# A minibinder for the XerD core-binding domain

The target is the core-binding (CB) domain of tyrosine recombinase XerD from *Rhizobium meliloti*.

Target sequence: DMSAAYVEAFLEMMSAERGAAANTLQSYERDLEDARSFLRSRGTGLTDASADDLRSYLSHLAGQGFKASSQARRLSALRQFYKFLY

Starting binder: DETLGLIEALERQNEEVDNAPDTPEGRETLQSAIDMFGDPENPTYDLDNLENFLDPETGELLPDADFEEAVEGFRAENEFIISDLRELEAAR

Predicted starting complex, target first:
């Protein structure tokens, strides 16, 4: 499972290049791991998720009662992660 | 579509903070918007464009923060997120 290694590399980049605080890194890590768990339960890896998979994740978050800003931030974290990979 | 709803919510936040005056009430408006990004276990959520204006332990707007610059930083973060969401929507 290469997803965990990519998440660690992303978090190192955020720390080294942006000076992100520990709470910020914890939030990114938690956001990405939550998305990874959801996508894995649907048979998809974090690194190969489609736009439709991510929309399904948003629906999942809404169903759990997350506020719009939190949903948006979590999705943006995923987008930053994907920009790092590609 | 849920993505469009999120975009609209963030655009509304920007309008609210853009209209907020540099007063205690306006600073509370900005703080409320920032707090909506928090999560229950980690309430201090640093946003990249606001790090210099926030207490890293609490996520609260520093009392000496330049309000206009903090509003611009918040707005820039929301616009960045909005841009990401619009790209995701266009990829459908």
């Amino acid at each position: 499972d290469m997803s965990a290694a990519y998440v660690e590399a992303f978090l190192e980049m955020m720390s080294a290049e942006r000076g992100a605080a520990a709470n910020t890194l914890q939030s990114y890590e938690r956001d990405l791991e939550d998305a990874r768990s959801f996508l894995r339960s649907r048979g998809t890896g974090l690194t190969d998720a489609s736009a439709d998979d991510l929309r399904s994740y948003l629906s999942h978050l809404a169903g759990q009662g997350f506020k719009a800003s939190s949903q948006a931030r979590r999705l943006s974290a995923l987008r930053q992660f994907y920009k790092f990979l590609y | 579509d849920e993505t469009l709803g999120l975009i609209e919510a963030l655009e509304r936040q920007n309008e609210e903070v853009d209209n907020a005056p540099d007063t205690p009430e306006g600073r509370e408006t900005l703080q409320s918007a920032i707090d909506m990004f928090g999560d229950p276990e980690n309430p201090t959520y640093d946003l990249d464009n606001l790090e210099n204006f926030l207490d890293p332990e609490t996520g609260e707007l520093l009392p000496d923060a330049d309000f206009e610059e903090a509003v611009e930083g918040f707005r820039a973060e929301n616009e960045f997120i909005i841009s990401d969401l619009r790209e995701l929507e266009a990829a459908r």

All structures and binding outcomes described here are computed predictions, and none has been measured.

## The binder's tail and flanking helices

What does R92Q do at the binder's C-terminus? R92 lies against target R55, putting two positive charges close together. The mutation is expected to enhance affinity greatly, and this mutant becomes the working design. Q92 makes no lasting contact, and the binder shifts: its D39 trades a salt bridge with target R30 for one with R74. Relief of charge repulsion is the likely benefit, though the shift may contribute too.

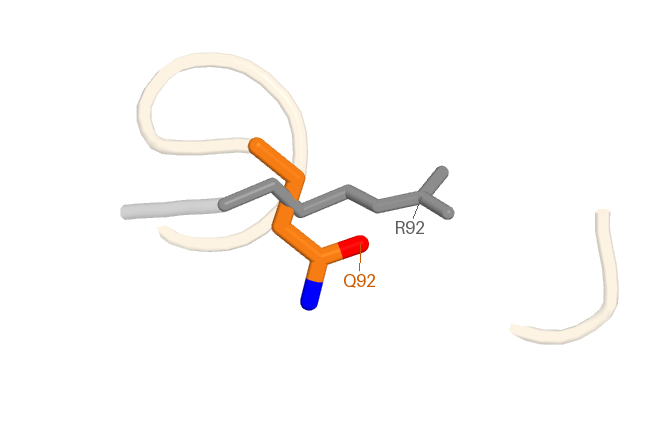
R92Q, with the old binder laid onto the new pose, the old side chain gray and the new one orange; target residues, blue in close-ups, are too distant to be drawn here. Throughout, dashed lines are the polar contacts of just the one model drawn; some don't hold up in repeat predictions, and the text doesn't count them.

How does the binder respond to L6K with L88A? L6 rests on target A68, Q71 and A72, and L88 on target L75 and R79. The mutant scores far below the working design. No reliable pose emerges, so its contacts cannot be read. Lost hydrophobic packing is plausible, but either mutation could be responsible.

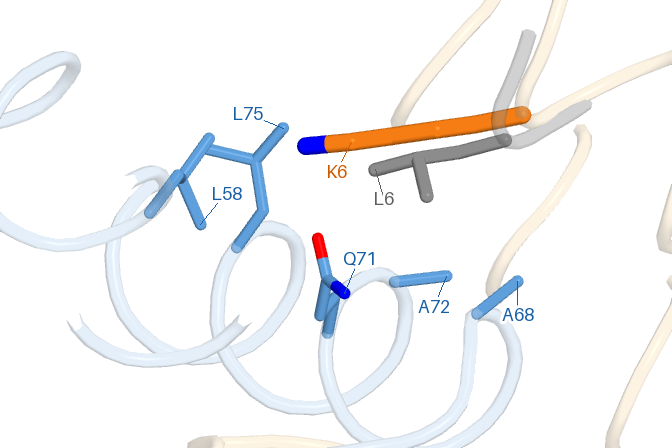
L6K, laid onto the earlier design's pose, with target L58, A68, Q71, A72 and L75.

## The middle helix, the long loop and their neighbors

What follows from M36E with D46V? M36 touches target K67, while D46 touches target N23. The pair is predicted to be beneficial and joins the working design. E36 keeps the K67 contact and adds a backbone-to-backbone hydrogen bond with target S70, whereas V46 only grazes N23. The new bond may help seat the middle helix, but neither mutation is tested alone.

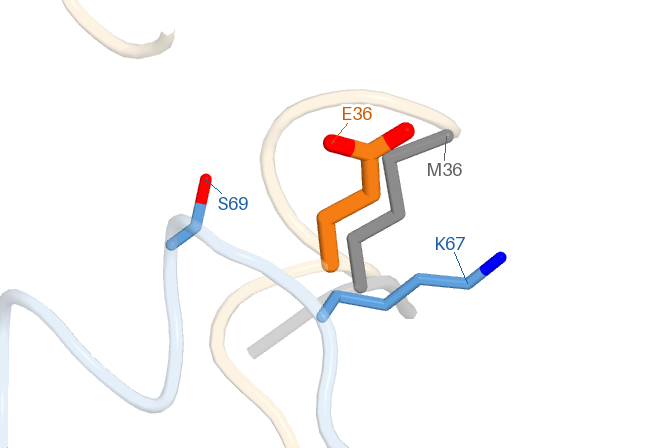
M36E beside target K67 and S69.

Does Y45E with E51I change the picture? Y45 lies on target S27 and R73, and E51 hardly reaches target A21. The combination is predicted to be neutral and is not kept. E45 forms salt bridges with target R30 and R73 but also approaches the negative D31, while I51 meets target N23. The attractions may be offset by that repulsion and the loss of the aromatic ring.

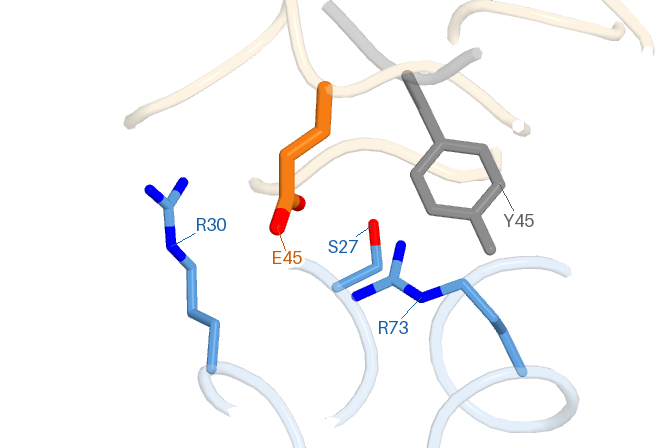
Y45E with target S27, R30 and R73.

What happens when L6F and E36Y introduce aromatic rings? L6 contacts target A68, Q71 and A72, and E36 contacts target K67 and the backbone of S70. Together the mutations are predicted to be strongly deleterious. The binder cannot be placed with confidence. A ring might crowd the site around position 6, although E36Y could also be the cause.

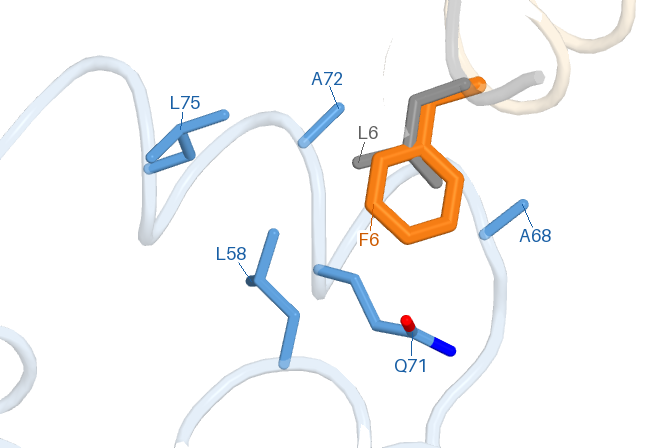
L6F among target L58, A68, Q71, A72 and L75.

How do L47P and E51L affect the long loop? L47 has no stable target contact, and E51 only brushes target A21. This mutant scores far above the working design and replaces it. P47 scarcely meets target T24, and L51 scarcely meets A21, so direct contacts do not explain the gain. Elsewhere, binder N42 gains a hydrogen bond to target R30, and binder L6 reaches target L58. Proline restricts backbone motion, so the pair may favor a loop shape that fits better.

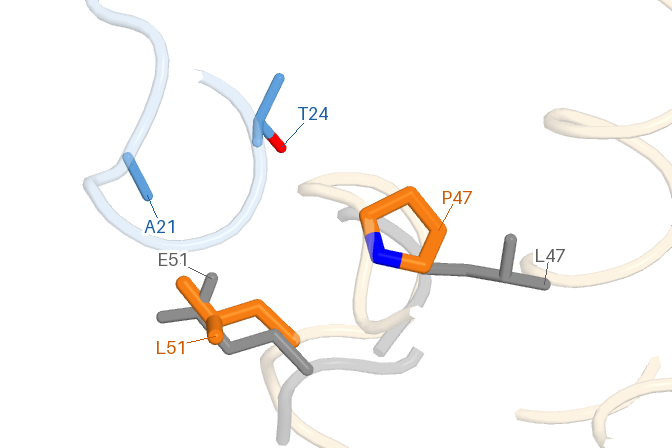
E51L and L47P near target A21 and T24.

## The target helix from S69 to K83

What is the effect of D84T in the binder's third helix? D84 hydrogen-bonds to target S76 and Q80 and lies against R79. The mutation is expected to reduce affinity sharply. T84 retains the S76 bond and the R79 contact but loses Q80. Threonine probably cannot bridge both partners as the carboxylate does, and it offers no negative charge to this basic surface.

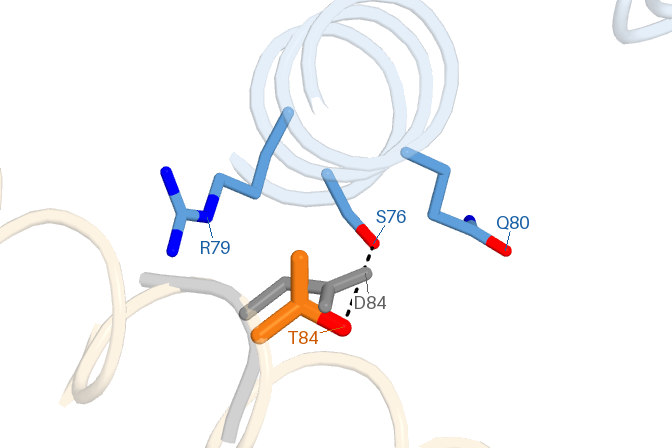
D84T facing target S76, R79 and Q80.

And I81Y, one helical turn away? I81 sits against target A72, R73 and S76. The mutant scores below the working design. Y81 touches the same residues, but binder L6 and L10 both lose contact with target A72. The larger ring may be displacing the neighboring helix from the surface they share.

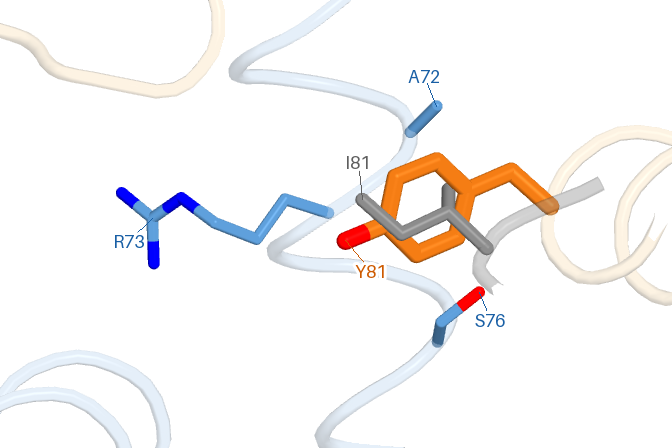
I81Y against target A72, R73 and S76.

What comes of exchanging a ring for a charge with F37E? F37 touches target S69, and its backbone hydrogen-bonds to target R73. Predicted affinity is about unchanged, and the working design keeps F37. E37 preserves both interactions and also leans on R73, while binder E36 loses its backbone bond to target S70. Gains and losses may roughly cancel.

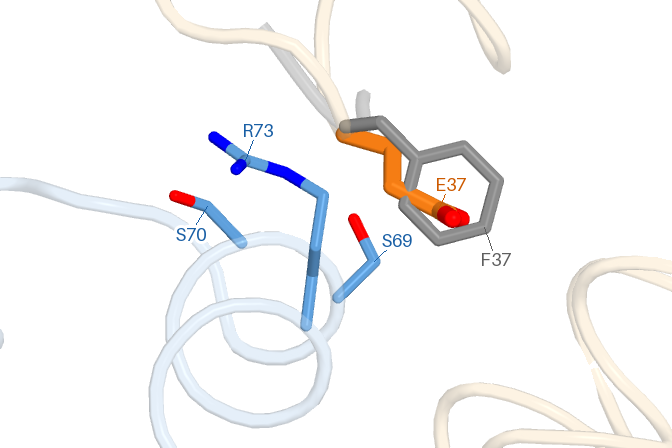
F37E with target S69, S70 and R73.

How does reversing two charges, through D84R and E87R, play out? D84 bonds to target S76 and Q80, and E87 forms a salt bridge with target R79. The double mutation is expected to reduce affinity greatly. Those bonds disappear, and the binder's R84 and R87 end up near target R18 and K83, respectively. Repulsion from this positive patch probably compounds the loss.

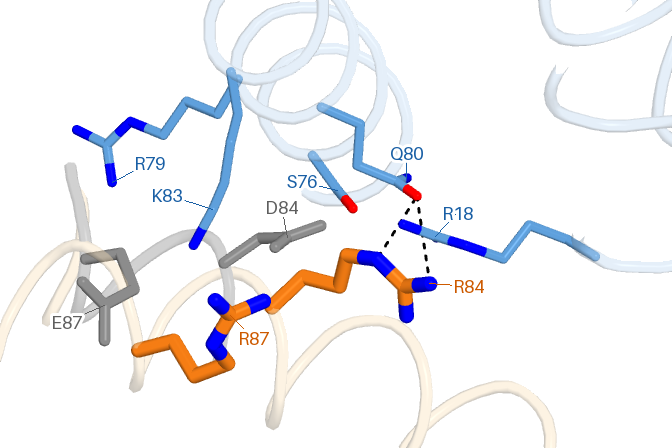
D84R and E87R with target R18, S76, R79, Q80 and K83.

What about F37L, which keeps the position hydrophobic? F37 contacts target S69 and, through its backbone, R73. Leucine is predicted to be strongly deleterious. L37 keeps both interactions, so its own contacts do not explain why it fares so differently from glutamate. Binder D39 loses its hydrogen bond to target S70, which suggests an indirect effect on the adjoining loop.

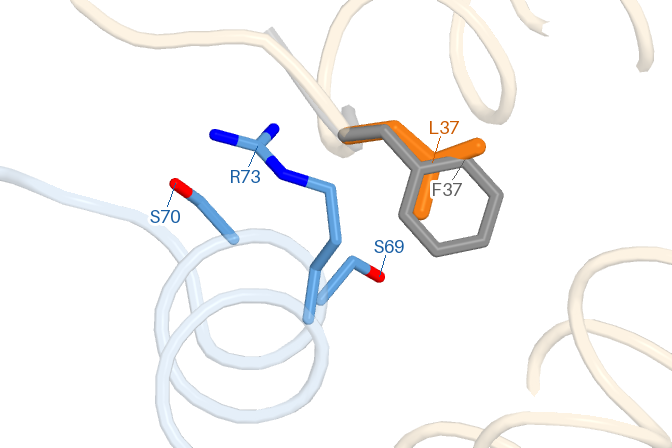
F37L beside target S69, S70 and R73.

## The patch between target L58 and A72

Where do L6N and G38W leave the design? L6 now nestles among target L58, A68, Q71 and A72, while G38 skims target S70 and R73. The mutant scores far below the working design. N6 touches only A72, W38 finds no steady partner, and binder hydrogen bonds to target S69 and S70 are lost. Asparagine probably covers the patch poorly, and replacing a flexible glycine may also distort the loop.

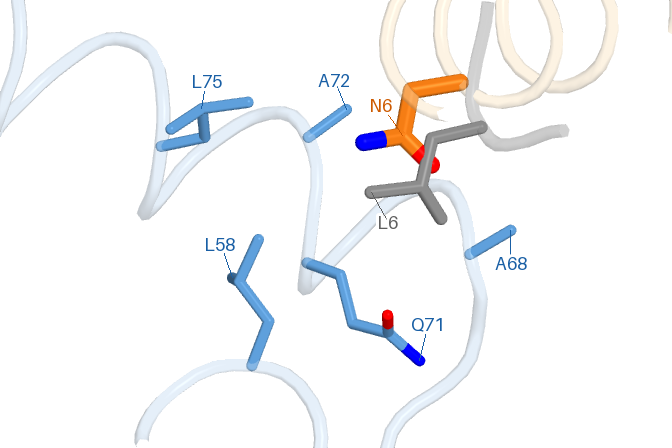
L6N with target L58, A68, Q71, A72 and L75.

What does L6K do on its own? The leucine it replaces contacts target L58, A68, Q71 and A72. This single mutation is predicted to be highly deleterious. K6 still reaches L58 and Q71, and even hydrogen-bonds to Q71, but it leaves both alanines. The bond apparently cannot repay the lost packing and the cost of placing a charge on a largely nonpolar patch.

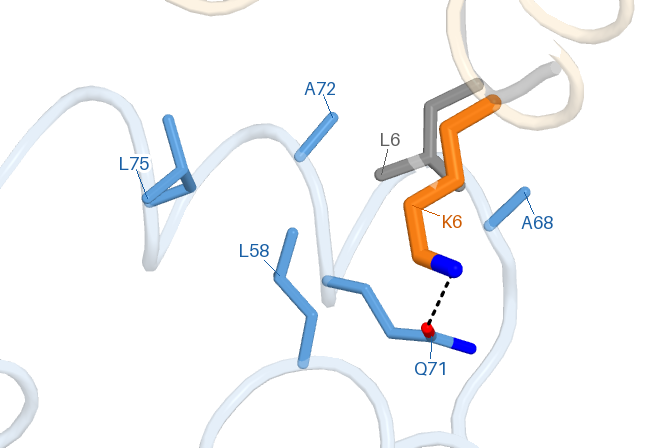
L6K among target L58, A68, Q71, A72 and L75.

## Around the target's arginines

How does F37Q fare alongside D39S? F37 contacts target S69 and R73. D39 rests on target F66, hydrogen-bonds to S70 and forms salt bridges with R73 and R74. The pair is expected to reduce affinity by a wide margin. Q37 keeps the old contacts, but S39 retains only F66. Losing the aspartate's polar network is a likely cause, although F37L shows that position 37 can matter even when its contacts persist.

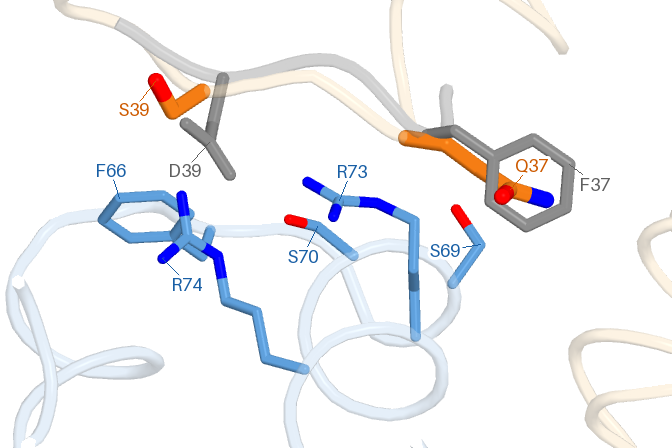
D39S and F37Q with target F66, S69, S70, R73 and R74.

What if F37Y is combined with N42A? F37 again starts from target S69 and R73, while N42 hydrogen-bonds to target S27 and R30. This mutant scores below the working design. Y37 makes the same contacts as phenylalanine, whereas A42 has no persistent partner. The missing hydrogen bonds may account for the drop, but an effect of the tyrosine cannot be excluded.

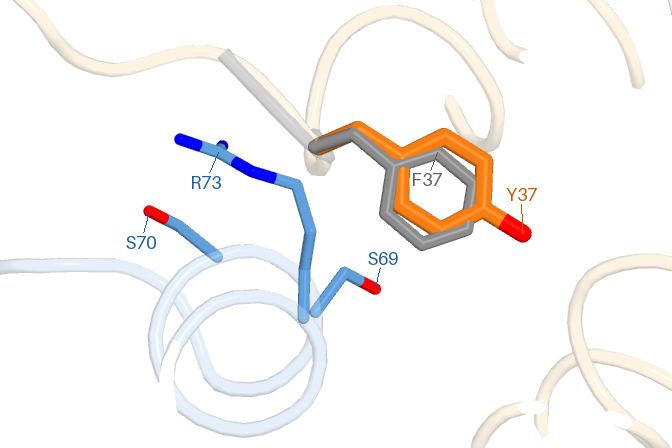
F37Y near target S69, S70 and R73.

Does side-chain length matter in E87D? E87 lies against target R79 and forms a salt bridge with it. The mutation is predicted to be neutral, and E87 stays. D87 maintains both interactions, suggesting that charge counts for more than reach here.

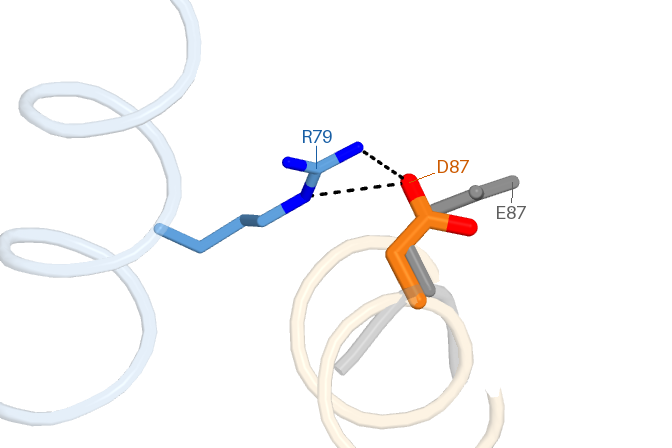
E87D beside target R79.

## The whole interface

The best design overall carries R92Q, M36E, D46V, L47P and E51L. It scores far above the starting binder, and its interface is predicted with confidence.

Final binder: DETLGLIEALERQNEEVDNAPDTPEGRETLQSAIDEFGDPENPTYVPDNLLNFLDPETGELLPDADFEEAVEGFRAENEFIISDLRELEAAQ

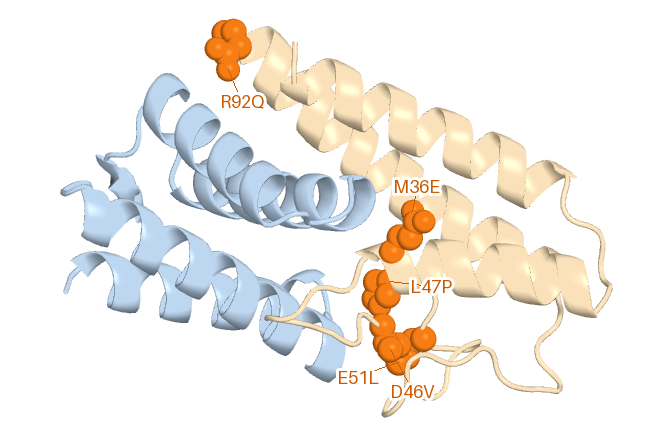
The final complex, with the target pale blue, the binder pale orange and side chains that differ from the start as orange spheres.

The predictions favor a nonpolar core in which binder L6, L10, I81, L85 and L88 cover the target surface around L58, A68, A72 and L75. Aliphatic side chains suit the positions tested singly: leucine is preferred to lysine at 6, and isoleucine to the bulkier tyrosine at 81.

Around that core, they favor acidic and polar groups. Binder D39 pairs with target R73 and R74, binder D84 bridges target S76 and Q80, and either acid at binder position 87 serves target R79. Binder N42 adds hydrogen bonds to target S27 and R30. Within the binder, E36 with V46 and P47 with L51 are favored as pairs, the latter perhaps through loop shape. Position 37 accepts phenylalanine or glutamate but fares poorly with leucine, so hydrophobicity alone is no guide there.

The predictions argue against positive side chains near target R55 or the R18, R79 and K83 patch, against charge or added bulk in the core, and against trimming the polar side chains that bridge several target residues.